# A nanobody against the sigma factor SigV

The site on RNA polymerase sigma factor SigV from Mariniblastus fucicola mixes nonpolar and charged side chains across several helices and loops. A binder must cover the greasy surface while compensating any polar group that it strips of water. All structures and binding effects described here are computed, and none has been measured.

Target sequence: MTQPITASELAQLLDLHANPLRLFAAQWSNSPDDCVQEAFVQLAAQTFKPEQPLSWLYQVVRRRALNDLRGSKRRTDRERQIARPDLVTSNPADQLMVHEEHQRIQKSLDSLPAESRELIVLRIWSGLKWSEIGELTGCSSSAAQRRFVLALSMMKESLESKCLTKRK

Starting nanobody: QVQLVESGGGLVQPGRSLRLSCAASGYDFSDILMAWYRQAPGKQRELVASIYDEELIIYADSVKGRFTISRDNGKNTVYLQMNSLKPEDTAVYYCNVHFSRYWGQGTQVTVSS

In silico complex, binder last:
Amino acid sequence: MTQPITASELAQLLDLHANPLRLFAAQWSNSPDDCVQEAFVQLAAQTFKPEQPLSWLYQVVRRRALNDLRGSKRRTDRERQIARPDLVTSNPADQLMVHEEHQRIQKSLDSLPAESRELIVLRIWSGLKWSEIGELTGCSSSAAQRRFVLALSMMKESLESKCLTKRK
Amino acid sequence: QVQLVESGGGLVQPGRSLRLSCAASGYDFSDILMAWYRQAPGKQRELVASIYDEELIIYADSVKGRFTISRDNGKNTVYLQMNSLKPEDTAVYYCNVHFSRYWGQGTQVTVSS
Repeated sequence: MTQPITASELAQLLDLHANPLRLFAAQWSNSPDDCVQEAFVQLAAQTFKPEQPLSWLYQVVRRRALNDLRGSKRRTDRERQIARPDLVTSNPADQLMVHEEHQRIQKSLDSLPAESRELIVLRIWSGLKWSEIGELTGCSSSAAQRRFVLALSMMKESLESKCLTKRK
Repeated sequence: QVQLVESGGGLVQPGRSLRLSCAASGYDFSDILMAWYRQAPGKQRELVASIYDEELIIYADSVKGRFTISRDNGKNTVYLQMNSLKPEDTAVYYCNVHFSRYWGQGTQVTVSS
């Protein structure tokens, strides 16, 4: 029997993983900050700490981000609420740098299908093992590895194609 | 507890080289993106280079061809080889783990004639 997550453990997860979780959520959701904030609120509310808190966070964020994608296709109006990710950052300079970094990473991924972007982000930034990535995406660890190799190949082809077609 | 310790900075003349090291501890970073950032006086911290593995390396345009990032997962350490240093490379250099909120104290690099 385990105890609830401690404030110290929660702070460490926020400091290390909130930014990668935000990048991951952005592959599906127009409101990635909300997805990450909700996942941490839910983690803090658990009676017992999940055995694998990081993997658990990715599962919650993924579920919420996919739900947001379906909802946001029906809503194109301006949100009146100010998007403040107070839970995931407290330093304005760090927030600006994180935003710019996310935009650069996203730009490099934009030519890929969403499933390929997801695998690249998971492998490169999440810190999850292949077995955890497989569980998250509904396949075996070996299947996740093969899908990642394919996604990486697609990204390489896209970059080479842009160079060749730009030459006109 | 995650710790990042930068080293290898110093004062050098333009055109010379330095090698920075970042020793990481308190977590298994072998499958995680690691990066070097720098901050010059009065400027915001900016990405210099990042590495996941030999196939996934990113450099800022200002350092391409002069700087090389590498890692040794057995030592949990990332390196930045800085060649052909210029005065505009003067900054405090920080390492960071997958753009987390963990930062070390940094190491000063000063390029001055």

Numbering runs sequentially along each chain and follows no antibody scheme. Each trial makes substitutions in the incumbent, the best design up to that point, and is compared with it.

## Trial 1

With I32->E in CDR1 and S100->Y in CDR3, predicted affinity falls sharply. In the incumbent, I32 lies against target G127 and S100 against target L16. The variant cannot be placed reliably, and either the new charge or the added bulk could be responsible.

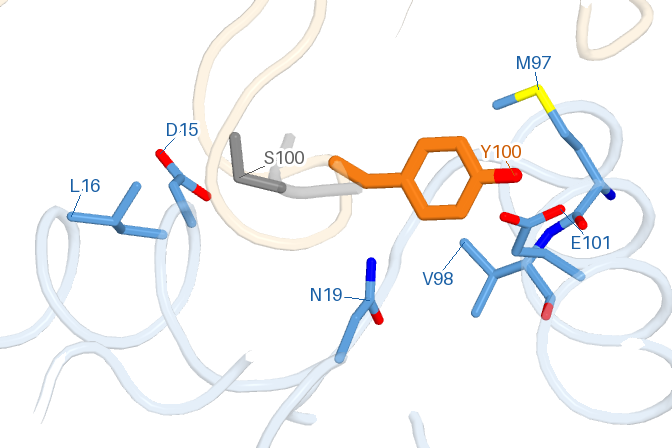
S100->Y is overlaid on the incumbent's pose near target D15, L16 and N19, with the old side chain gray, the new one orange and target residues blue. Throughout, dashed lines are the polar contacts of just the one model drawn; the description keeps to bonds found in a majority of the models.

## Trial 2

S100->K alone is computed to be strongly unfavorable. No dependable pose emerges, but a long, charged lysine plausibly fits poorly where the small serine meets target L16.

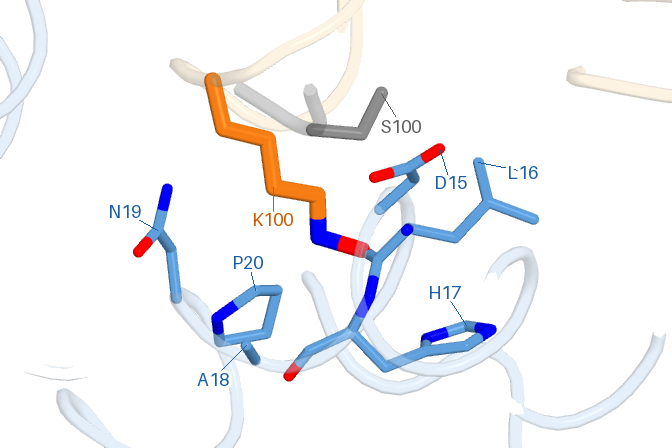
S100->K is shown with target residues D15 through P20.

## Trial 3

The pair L33->R and R101->F ranks far worse, leaving the binding geometry uncertain. L33 in CDR1 rests on target I124 and W125, with a main-chain hydrogen bond to I124. R101 in CDR3 holds target D15 through a salt bridge and a main-chain hydrogen bond. Putting charge on the nonpolar patch and removing it beside the acid could each be costly.

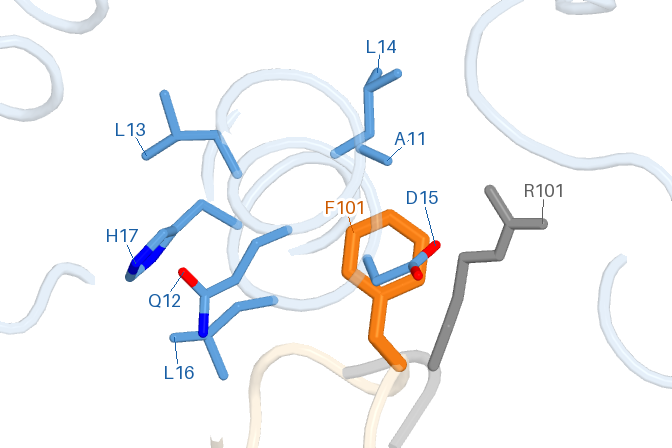
R101->F is overlaid on the incumbent's pose near target Q12, D15 and L16.

## Trial 4

Y27->T in CDR1 with R101->N is expected to give a much weaker binder. Threonine lacks the ring that covers target L16, and asparagine cannot form a salt bridge to target D15. The variant has no trustworthy pose, and the two effects cannot be separated.

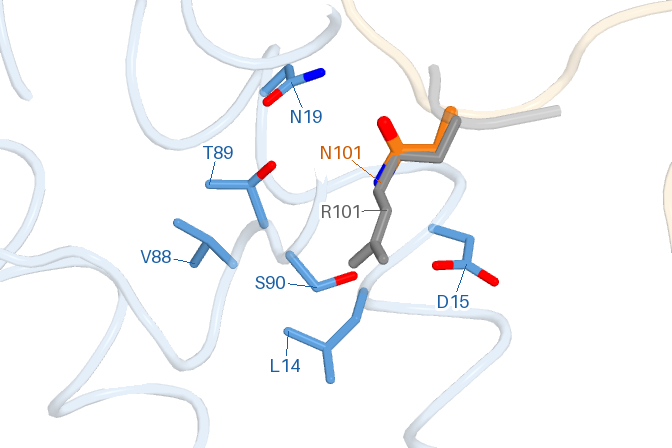
R101->N is overlaid on the incumbent's pose near target D15, N19 and T89.

## Trial 5

D31->I in CDR1 comes out behind in the prediction. The aspartate forms a salt bridge with target R123. Isoleucine's placement is unresolved, but a branched hydrocarbon may be ill suited to this polar neighborhood.

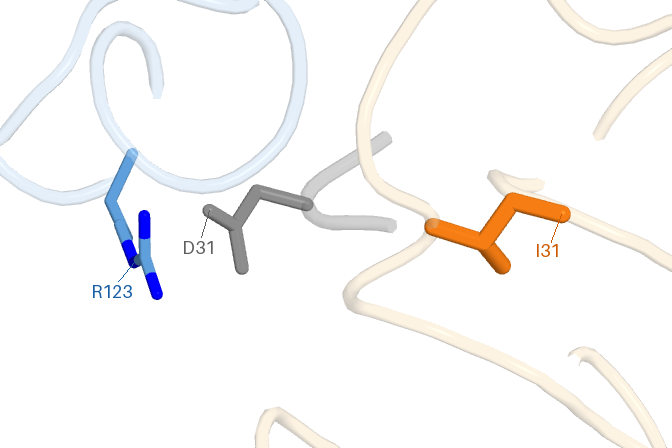
D31->I is shown with target R123.

## Trial 6

Predicted affinity drops steeply with Y27->V and D31->E. The first removes the ring from target L16, while the second lengthens the acid facing target R123. Keeping the charge does not protect this pair, though without a credible pose neither substitution can be singled out.

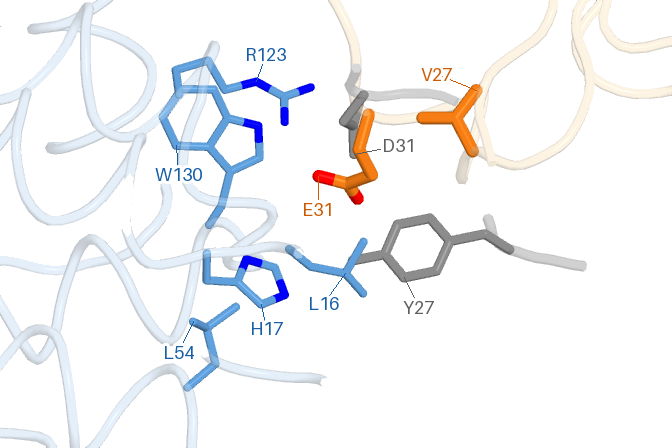
D31->E and Y27->V are shown with target L16, H17, R123 and W130.

## Trial 7

Y102->Q in CDR3 ranks worse. The tyrosine spans target Q12, D15 and L16 along a helix. The variant's contacts are undetermined, but flexible glutamine probably replaces that broad, flat surface poorly.

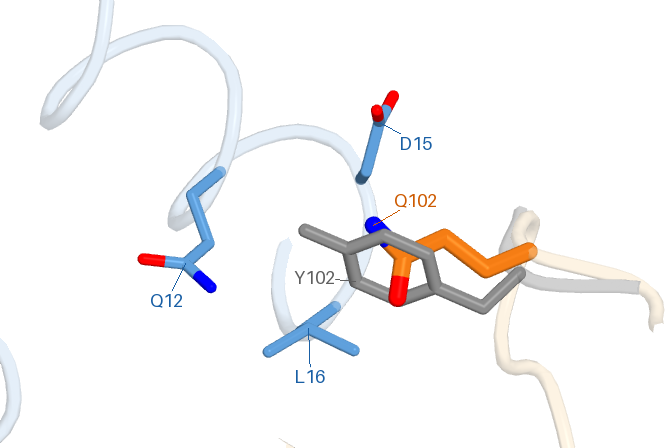
Y102->Q is shown with target Q12, D15 and L16.

## Trial 8

With D31->N, predicted affinity rises, and the variant becomes the incumbent. Asparagine gives up the salt bridge to target R123 and settles against target G127, while framework Y37 loses touch with target M97. The salt bridge is evidently dispensable. Given the isoleucine result, this position may prefer a small polar group, and a neutral one is cheaper to desolvate.

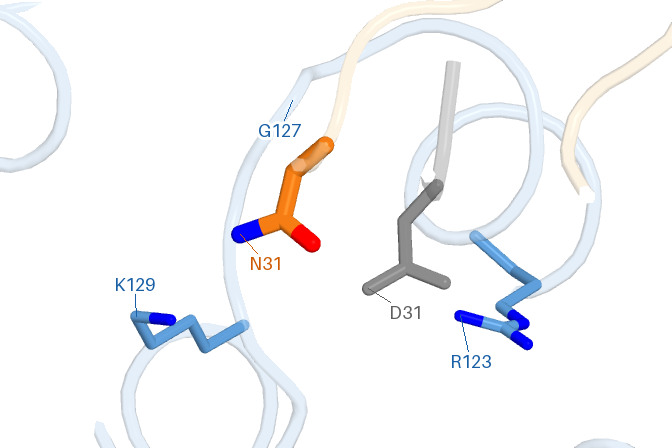
D31->N is shown with target R123, G127 and K129.

## Trial 9

L56->W in CDR2 with H98->I in CDR3 is computed to be unfavorable. In the incumbent, L56 has no persistent partner, whereas H98 nestles among target L16, H17, P20, W125 and S126, hydrogen bonding to H17 and the W125 backbone.

The variant binds in a shifted position. W56 lies along target L152, M155, K156 and L159 and hydrogen bonds to the L152 backbone, but I98 touches only target I105. Binder Y27 leaves target L16 and H17, and binder Y52 loses its hydrogen bond to target R123. The new surface apparently does not repay these losses.

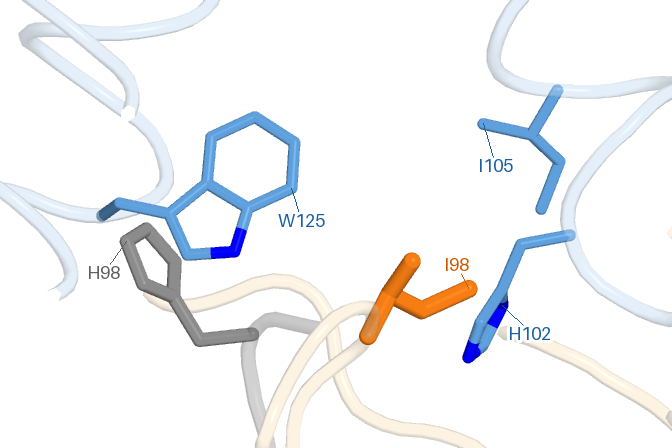
H98->I is shown with target H102, I105 and W125, with the old binder overlaid on the new pose.

## Trial 10

H98->T with S100->Y comes out behind in the prediction and yields no reliable pose. Threonine may be too short for histidine's hydrogen bonds to target H17 and W125, and tyrosine may crowd target L16. Their shares in the loss are unknown.

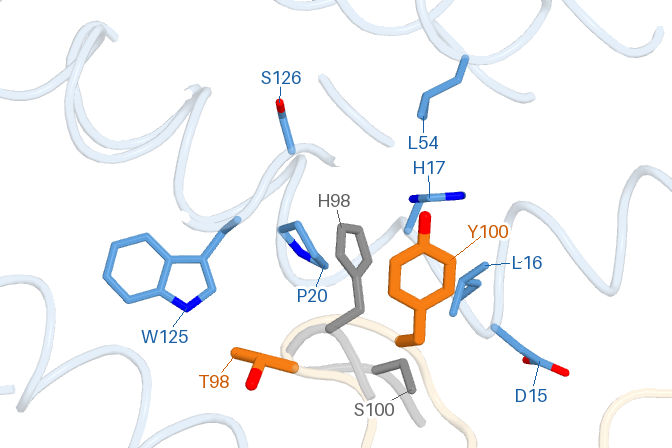
H98->T and S100->Y are overlaid on the incumbent's pose near target L16, H17, P20 and W125.

## Trial 11

I58->F in CDR2 is expected to give a stronger binder and is carried forward alongside N31. Isoleucine has no lasting contact with the target, and phenylalanine only grazes target T165. So faint a contact does not explain the gain.

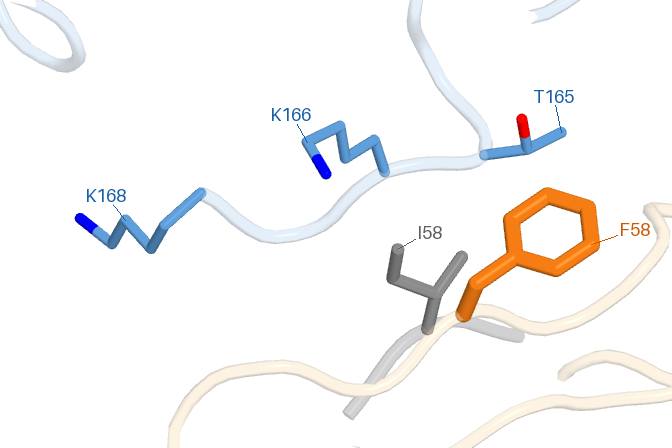
I58->F is shown with target T165, K166 and K168.

## Trial 12

H98->V ranks far worse. The incumbent's histidine lies against target P20 and W125 and hydrogen bonds to H17 and the W125 backbone. Valine's position is uncertain, but this lone substitution suggests that the pocket needs a ring with polar atoms, consistent with the isoleucine and threonine variants.

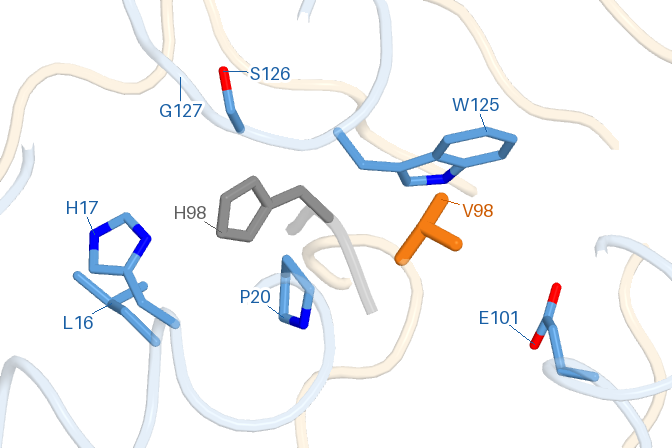
H98->V is overlaid on the incumbent's pose near target H17, P20, E101 and W125.

## Trial 13

Predicted affinity falls with F58->L. Leucine touches target C163 and L164, where phenylalanine merely brushes T165, so the contacts do not account for the result. The aromatic ring outranks both aliphatic side chains tried here.

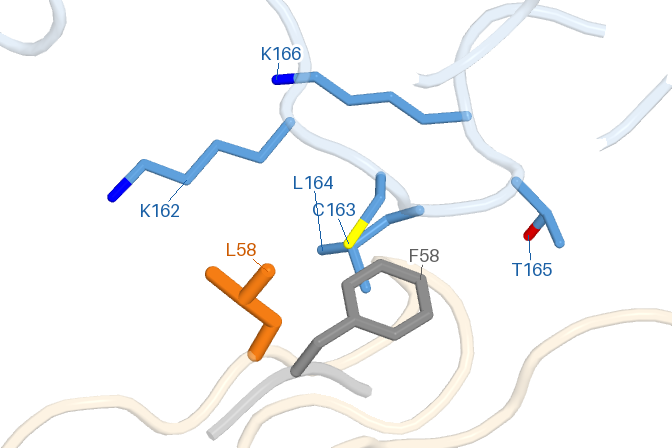
F58->L is shown with target C163, L164 and T165.

## Trial 14

R101->K is computed to be unfavorable. Lysine keeps the main-chain hydrogen bond to target D15 but loses the salt bridge and lies against target S90. A salt bridge between binder D53 and target R123 also disappears. Positive charge alone seems insufficient, perhaps because arginine's longer reach and flat guanidinium suit the carboxylate better.

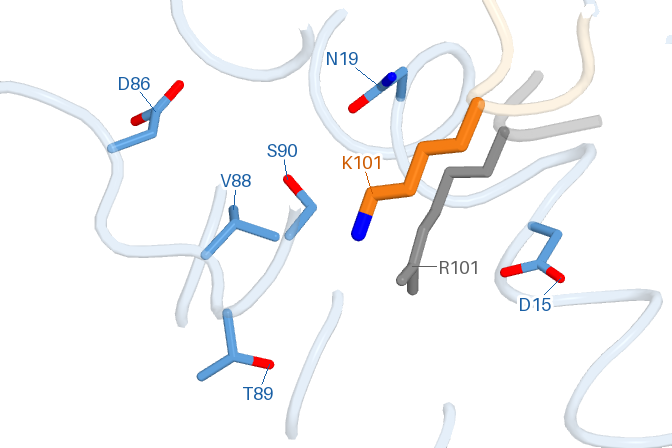
R101->K is shown with target D15, T89 and S90.

## Trial 15

S100->R is expected to make a weaker binder. Where serine touches only target L16, arginine also reaches P20 and hydrogen bonds to H17 and the backbones of L16 and W125. However, the binder shifts, its R101 loses the main-chain bond to target D15, and its D53 loses the salt bridge to target R123. As with lysine and tyrosine, a large side chain here may disturb the surrounding fit.

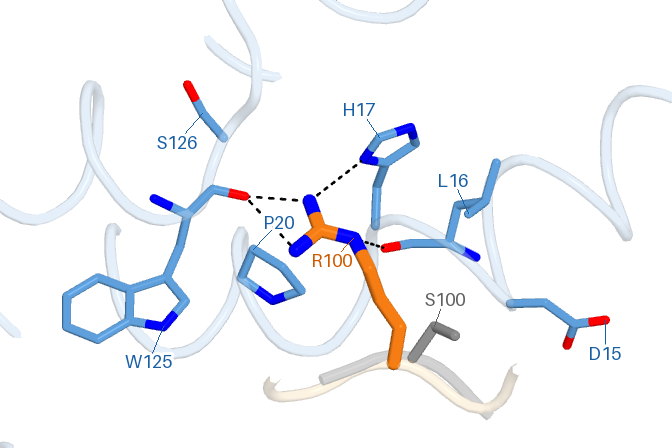
S100->R is shown with target L16, H17, P20 and W125.

## Trial 16

Y27->V with I32->Y comes out ahead in the prediction and becomes the incumbent. Y27 had covered target Q12 and L16 and hydrogen bonded to H17, whereas valine only skims Q12. Position 32, formerly in faint contact with target H17 and G127, now presses against L16, H17 and G127 and supplies the hydrogen bond to H17.

Binder F29 also gains target L16, binder L56 gains target L152, and binder Y52 adds a hydrogen bond to the target R123 backbone. The new tyrosine appears to inherit the old one's role, which may explain why Y27->V is tolerated here after the loss in trial 6. Neither substitution is tested alone.

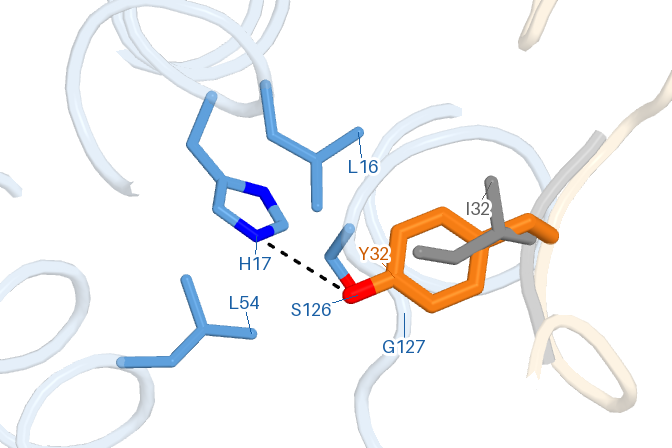
I32->Y is shown with target L16, H17 and G127.

## What the target asks of a binder

The best design carries Y27->V, D31->N, I32->Y and I58->F. It ranks far better than the start, with moderate confidence in its predicted interface.

Final sequence: QVQLVESGGGLVQPGRSLRLSCAASGVDFSNYLMAWYRQAPGKQRELVASIYDEELIFYADSVKGRFTISRDNGKNTVYLQMNSLKPEDTAVYYCNVHFSRYWGQGTQVTVSS

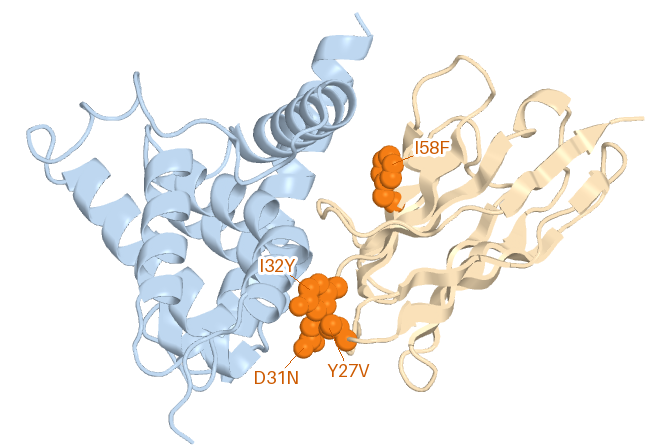
The final complex shows the target in pale blue, the binder in pale orange and the side chains that differ from the start as orange spheres.

In CDR3, the predictions favor histidine at 98, which in the final design hydrogen bonds to target E101 and W125. They also favor a small residue at 100 beside target L16, arginine at 101 for target D15, and tyrosine at 102 over D15 and L16. Binder F99, never varied, fills a largely nonpolar patch that includes target P20, L23, I105 and W125.

In CDR1, they favor neutral, polar asparagine at 31 and a tyrosine that reaches target L16 and H17, best supplied by position 32 with valine at 27. Binder L33 and Y52 hold the stretch from target R123 to W125, and framework R45 and W103 cover target M97, though none is tested alone. Phenylalanine is preferred at 58 for unclear reasons.

The predictions disfavor bulk at 100, aliphatic residues at 98, lysine at 101 and glutamine at 102. They also discourage added contacts that come at the cost of the existing hydrogen bonds and salt bridges.